Redesigning a minibinder against a DUF4138 protein

A tyrosine in a loop is the most distinctive residue of this site on a DUF4138 domain-containing protein from Bacteroidales. Its ring offers a broad surface for packing, and both its hydroxyl and its backbone can form hydrogen bonds. Nothing here is measured in the laboratory: all structures and effects on binding are computed.

Target sequence: MVSLFFSPMICAQNYDSEAETVEPMDASVSEYLYVDVYGTGNVKFTMPIDKTITSQGTPVYTQIPVKYGTVPGVGILVTFSVSKYAFITTSDNQTFGISSGEQKQILIKNLSYPQITIQFQN

Starting binder, 64 residues: SEDEDEKEIIKAMVATIEFILREMGGKLPEDKKKFLKEAKDKAKETGDPEEEYQALLRFIKKNV

In silico complex, binder last:
């Protein structure tokens, strides 16, 4: 039995967050690649756009536009390199290491919330 | 700025075509691969990269 009264004032402010969570349907294609960078190092993207992201130990959470990286019906093309060895994970469950100076090209098939995580070792 | 956008479109077209041919080309019929190879060559010479990009996207959606 719910005898709690949700204060109407609390309710009034926040069920806008439901609108946020409902807005992106599973069929949505994200306008962004979400990028998390841990550790100390640089990641340089050349797809979807030219972008360098530097982490200096504190995690970086950012996003880059996918305006020209989206392959319709297939995924988001991501090309990048790293300044030193890193573990990579993606929102479609790819997992691999990448060496310093190695350029890697992958396709991330999660179109609703595509994400790449770069985890520098050391 | 418009010149920089055109260069980004051409880069994206070429990268996308190269990826598809490299990773998926073995599964594509020869006429589709030929279309992609010709589209890559034309992307480097196009006077209207936006139009060619949209044509590429339509081709990919239908055929890949």
């Amino acid at each position: 039995m719910v005898s709690l009264f949700f204060s109407p004032m609390i309710c009034a402010q926040n069920y806008d967050s439901e609108a946020e969570t409902v807005e992106p349907m599973d069929a949505s294609v994200s306008e962004y690649l979400y990028v998390d960078v841990y550790g100390t190092g640089n990641v340089k993207f050349t797809m979807p756009i030219d972008k360098t992201i530097t982490s200096q130990g504190t995690p970086v959470y950012t996003q880059i536009p996918v305006k020209y990286g989206t392959v319709p019906g297939v995924g988001i093309l991501v090309t990048f390199s790293v300044s030193k060895y890193a573990f990579i994970t993606t929102s479609d469950n790819q997992t691999f290491g990448i060496s310093s100076g190695e350029q890697k090209q992958i396709l991330i098939k999660n179109l609703s919330y595509p994400q790449i995580t770069i985890q520098f070792q050391n | 700025s418009e010149d920089e956008d055109e260069k980004e479109i051409i880069k994206a077209m070429v990268a996308t075509i190269e990826f598809i041919l490299r990773e998926m080309g073995g599964k594509l019929p020869e006429d589709k691969k030929k279309f992609l190879k010709e589209a890559k060559d034309k992307a480097k010479e196009t006077g209207d990269p936006e139009e060619e990009y949209q044509a590429l996207l339509r081709f990919i959606k239908k055929n890949v």

At the start, binder residues E8, I9, A12 and Y53 surround this tyrosine, target Y68. Each candidate makes its changes to the best binder so far, called the template.

1. The changes A12L, F19E and R22K alter helix 1, where A12 rests on target Y68, F19 covers target L77, Q105 and L107, and R22 hydrogen-bonds to Q105. Predicted binding is diminished. No reliable complex emerges, plausibly because glutamate puts a charge against two leucines, though the other changes may contribute.

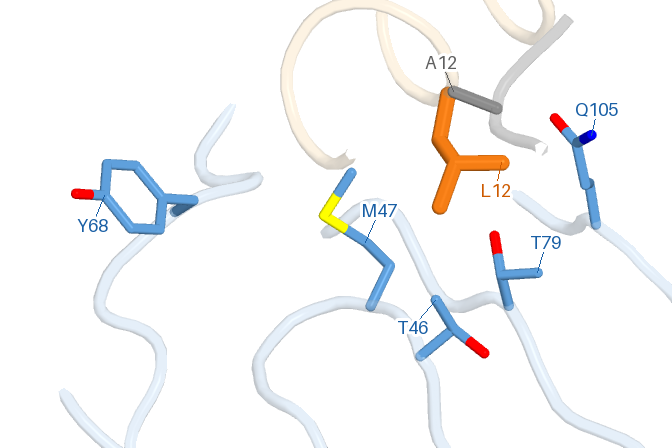
A12L, with the old side chain gray, the new one orange, and target residues including M47 and Y68 blue. Here and below, any dashes link polar atoms that lie close in one sampled model; the text follows the consensus of the predictions, so the two can differ.

2. E8Q, A15P and Y53F replace two neighbours of target Y68 and the alanine against target M47. Computed affinity moves downward. The binder's placement becomes uncertain, and proline is a likely cause because it interrupts a helix's backbone hydrogen bonds.

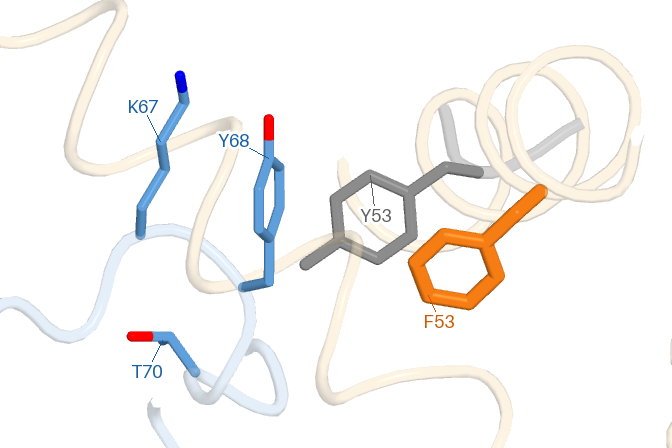
Y53F, laid onto the template's pose, beside target K67, Y68 and T70.

3. T16I replaces a threonine that grazes target V71 and L77, while E52M alters a helix 3 residue with no steady partner. The pair raises predicted binding and enters the template. The binder shifts, and I16 settles against V71 while M52 stays out of contact. Trading a hydroxyl for hydrocarbon probably suits the valine, although neither change is tested alone.

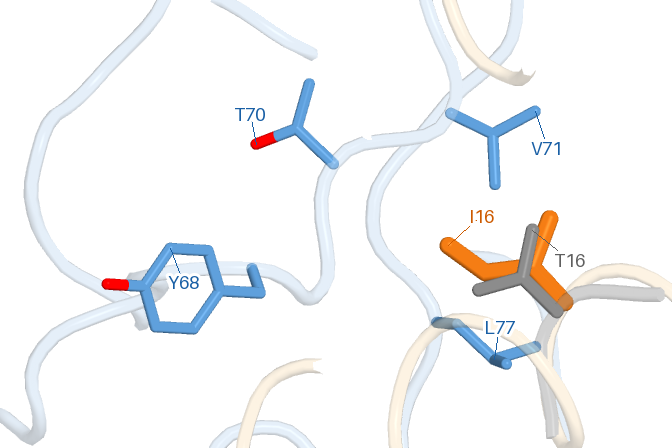
T16I among target Y68, T70, V71 and L77.

4. A15M enlarges the residue on target M47, K34R alters a free position in helix 2, and Y53F removes a hydroxyl bonded to the backbone of target Y68. The set is expected to impair binding. M15 and F53 keep their packing partners. The missing hydrogen bond may matter in this setting, but its share is unknown.

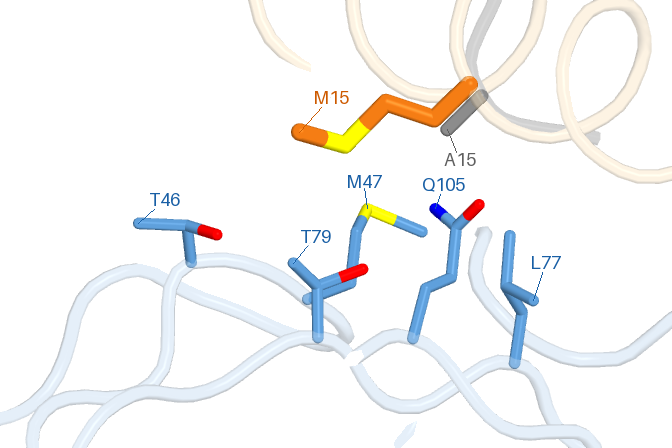
A15M near target M47, L77 and Q105.

5. D5Q, A15Y and F19Y alter a salt bridge to target K67, the contact with target M47 and the ring over target L77 and Q105 to L107. This candidate is the weaker predicted binder. It docks differently, with Q5 on target Y68, Y15 taking over much of the old F19 patch, and Y19 against target V74 and L107. The bulk of Y15 may drive this rearrangement.

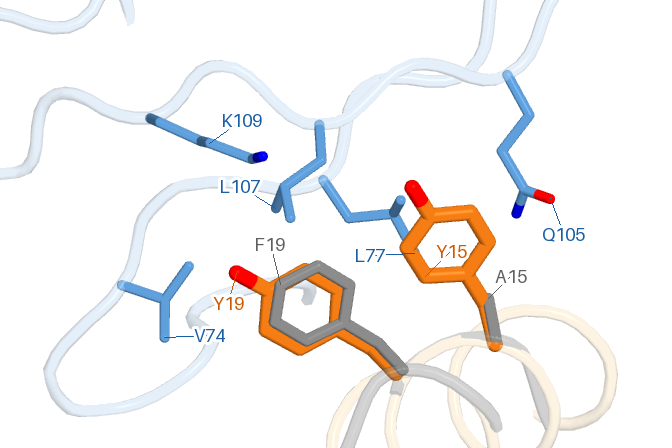
F19Y and A15Y near target V74, L77 and L107, with the template laid onto the new pose.

6. E8H replaces a glutamate that now pairs with target K67 and touches Y68, while L57Q replaces a leucine on target P72. Modelled binding is reduced. In a different pose, H8 touches Y68, and Q57 meets target V22 and E23, bonding to the backbones of E23 and P72. These contacts apparently fail to repay the rearrangement.

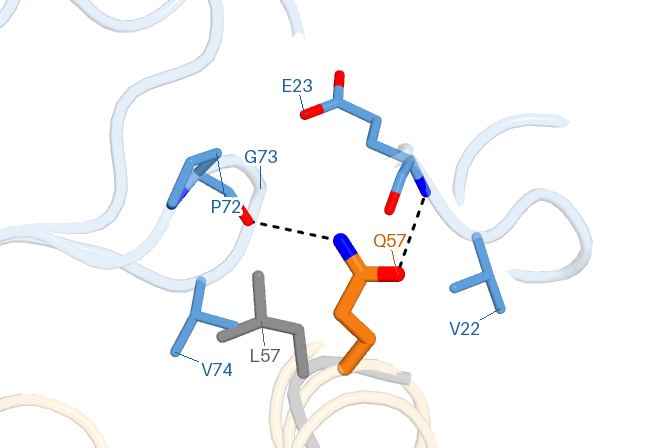
L57Q near target V22, E23 and P72, with the template laid onto the new pose.

7. A15L and F19L put leucines where alanine meets target M47 and phenylalanine covers the patch around target L77 and L107. Predicted affinity falls steeply, and no dependable pose remains. Both replacements are hydrophobic, which suggests that shape matters here as well.

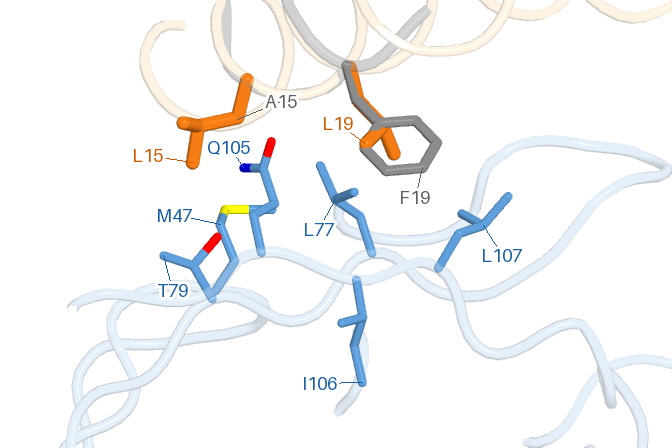
F19L and A15L, laid onto the template's pose, near target M47, L77 and L107.

8. A12L and F19E return without R22K, again altering the contacts with target Y68 and the leucine patch. They sharply lower computed binding. The complex is poorly defined even with R22 retained, pointing to crowding at position 12, a buried charge at 19, or both.

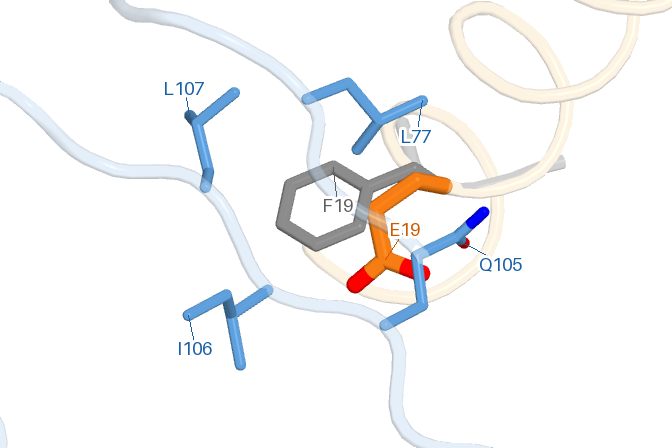
F19E facing target L77, Q105, I106 and L107.

9. Y53F, I60R and K61E lie in helix 3, where Y53 bonds to target Y68 and the other two brush target V71 and P72. They are predicted to impair binding severely. No trustworthy contacts are available, but the altered charges may sit badly beside this nonpolar stretch of loop.

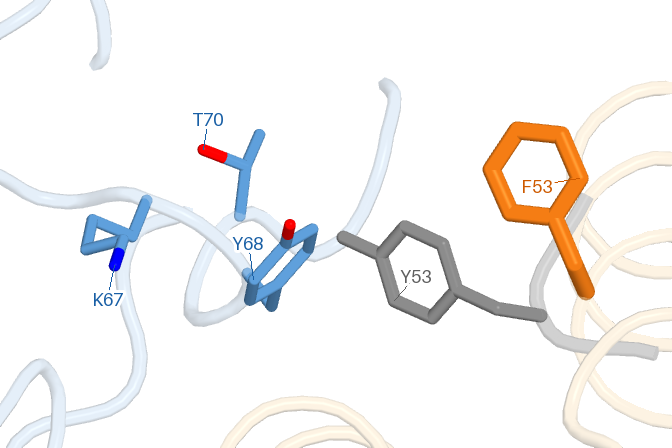
Y53F near target K67, Y68 and T70, overlaid on the template's pose.

10. E8H, Y53F and Q54E replace the binder's glutamate paired with target K67, its tyrosine bonded to target Y68, and an unengaged glutamine. This candidate is by far the stronger predicted binder and becomes the template. H8 hydrogen-bonds to the backbone of target P48 and lies against I49 and Y68, F53 rests on K67 and Y68, and E54 just reaches K67. As the binder shifts, I60 gains target P72 and F19 releases target Q105 and I106. Histidine's ability to both pack and bond may help. Yet E8H and Y53F have each appeared in poorer candidates, so the benefit probably depends on the combination.

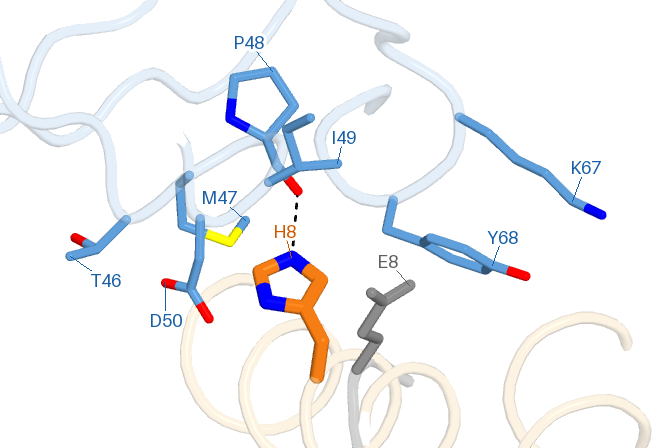
E8H among target P48, I49, K67 and Y68.

11. D3S, H8Q and M24F replace a free aspartate, the histidine bonded to target P48 and a methionine skimming target V74. Predicted binding is greatly diminished. Q8 keeps the histidine's partners, but the binder shifts, F24 finds no steady contact and I60 leaves target P72. These modest losses do not fully explain so large a drop.

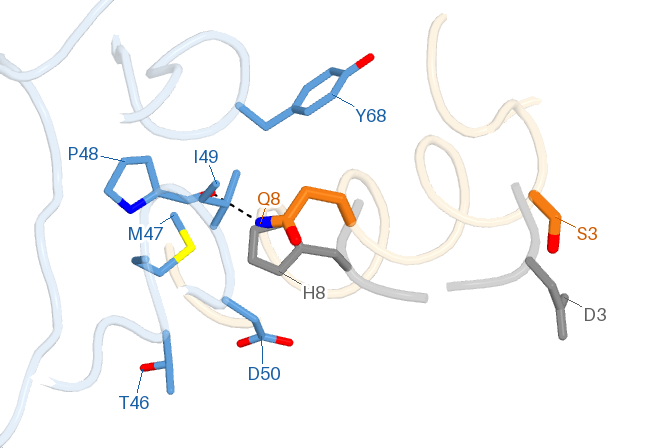
H8Q and D3S, with target P48, I49 and Y68.

12. I9V, F19W and F53Q alter two residues against target Y68 and the ring on target L77 and L107. Computed affinity moves far downward, leaving no credible pose. Valine and glutamine may cover Y68 less well, and tryptophan may be too large for the leucine patch.

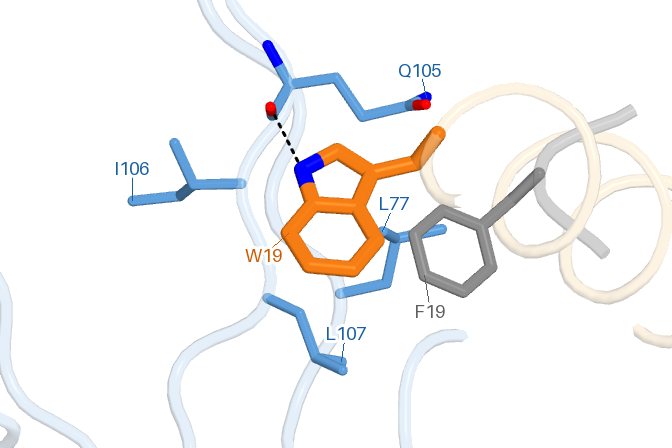
F19W beside target L77, Q105, I106 and L107.

13. A15M and L57Q change the side chains resting on target M47 and P72. Together they greatly lower predicted binding. The binder cannot be placed reliably, so contacts offer no explanation, and neither change can be blamed alone.

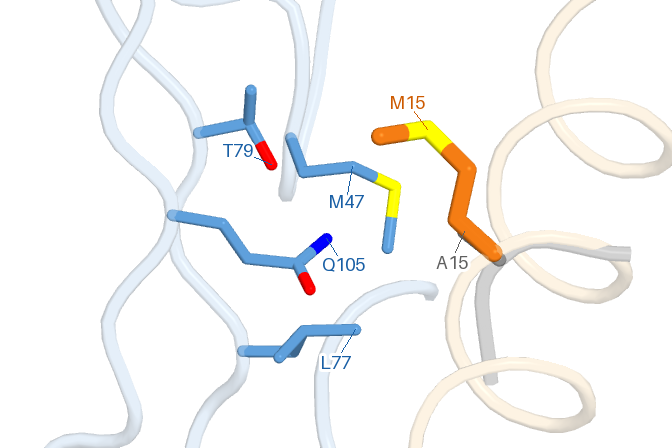
A15M, laid onto the template's pose, near target M47, L77 and T79.

14. A12S, M24Y and F53L alter the alanine against target M47 and Y68, the methionine near target V74, and the ring on target K67 and Y68. They are expected to weaken binding greatly. The pose is unresolved, but serine may be too polar for its niche, and leucine lacks a flat face to offer Y68.

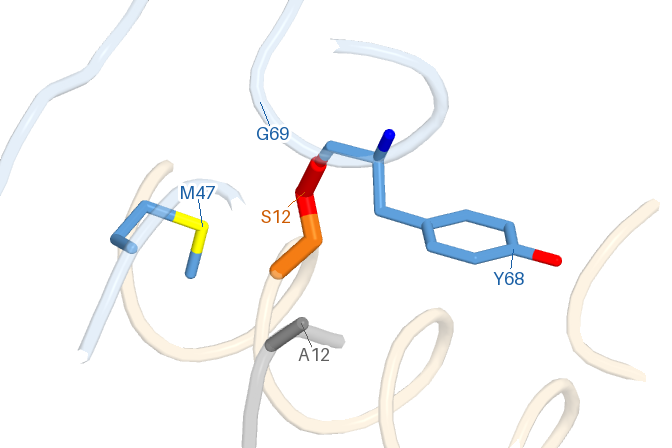
A12S beside target M47, Y68 and G69.

15. A12R and F53L again replace the alanine and phenylalanine touching target Y68. This candidate is much the weaker predicted binder, with no settled pose. A long, charged arginine probably fits poorly in the alanine's space, though the lost ring could also be responsible.

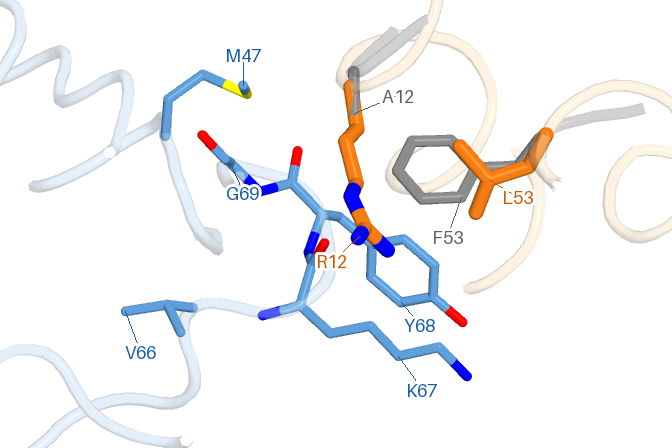
A12R and F53L, laid onto the template's pose, around target M47, K67 and Y68.

16. D5E lengthens an aspartate now lacking a partner, I20V trims a residue grazing target V71, and L57Q replaces the leucine on target P72. Predicted binding is enhanced, and all three enter the template. E5 hydrogen-bonds to target Y68, Q57 bonds to the backbone of target T70 while retaining P72, and V20 still grazes V71. A shift carries I16 from target V71 to G69 and brings K61 onto P72. The added hydrogen bonds may explain the gain, although the earlier L57Q candidates suggest that glutamine needs the appropriate surroundings.

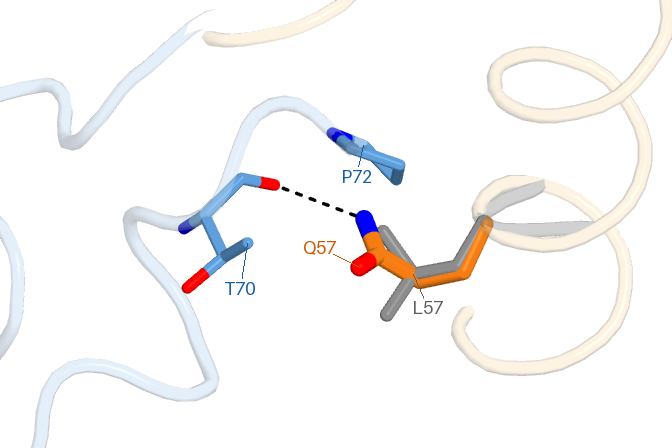
L57Q beside target T70 and P72, with the previous template laid onto the new pose.

17. A15M, at the contact with target M47, comes with K27S and P29G, where neither old residue steadily touches the target. Computed affinity hardly moves, and the template stays. M15 still meets M47, and a shift lets K11 bond to the backbone of target T46. Methionine thus seems tolerable in this setting.

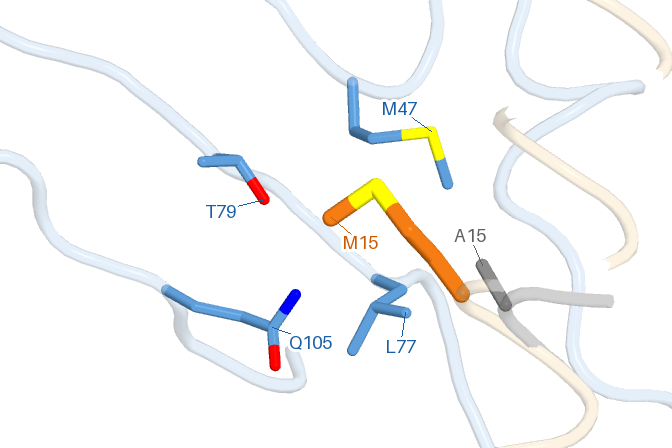
A15M with target M47, L77, T79 and Q105.

18. H8S, R22L and L56K replace the hydrogen-bonding partners of target P48 and Q105, along with a leucine outside the interface. They lower modelled binding drastically, and no convincing complex forms. Serine may be too short, leucine's side chain cannot hydrogen-bond, and lysine might disturb the binder's own fold.

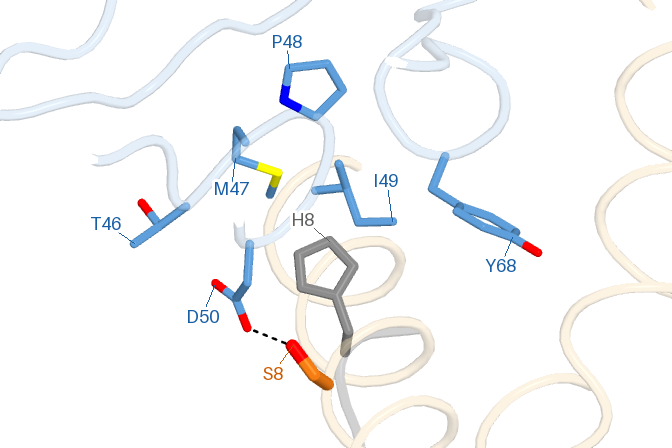
H8S near target P48, I49 and Y68.

19. I9W, Q57R and I60M alter the isoleucine on target Y68, the glutamine bonded to target T70 and the isoleucine on target P72. They are predicted to impair binding heavily. The new contacts are uncertain, but bulkier or longer side chains may crowd this loop.

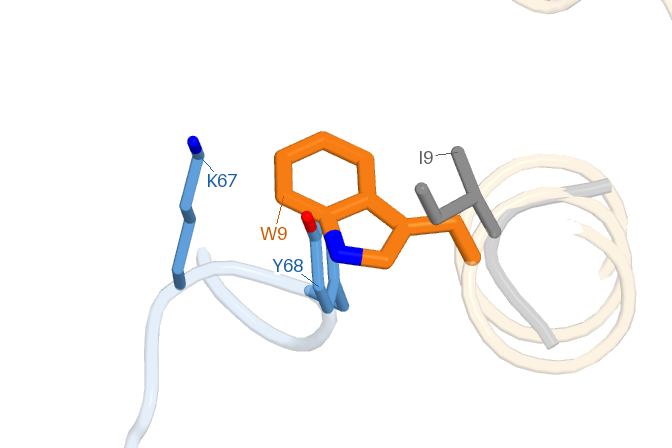
I9W, laid onto the template's pose, beside target K67 and Y68.

The best design is candidate 16, predicted to bind far better than the start. It carries D5E, E8H, T16I, I20V, E52M, Y53F, Q54E and L57Q.

Final sequence: SEDEEEKHIIKAMVAIIEFVLREMGGKLPEDKKKFLKEAKDKAKETGDPEEMFEALQRFIKKNV

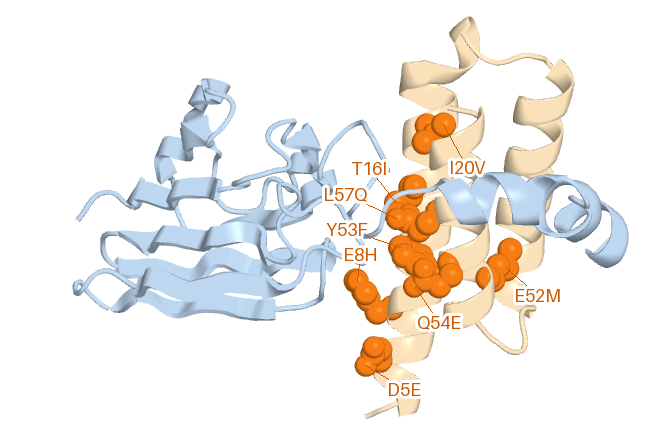
The final complex, with the target pale blue, the binder pale orange and side chains that differ from the start as orange spheres.

The predictions favor a binder that encloses target Y68, using histidine at 8, isoleucine at 9, a small alanine at 12 and an aromatic ring at 53. Nonpolar side chains extend this core, with A15 on target M47, I16 on G69, F19 on L77 and L107, and I60 on P72. In helix 2, F35 and A39 add packing against target F5, though no candidate tests them.

Around the core, the favored polar side chains are those that reach a partner. Binder E5 bonds to target Y68, H8 and Q57 to the backbones of P48 and T70, and R22 to Q105. Binder K11 pairs with target D50, and binder E50 and E54 with target K67.

The predictions disfavor candidates with proline within helix 1, larger or polar residues at 12, any tested replacement of F19, a nonaromatic residue at 53, or added bulk at 9. Because changes always come in groups, these preferences are inferences, and positions 8, 53 and 57 in particular are best judged together with the changes that accompany them.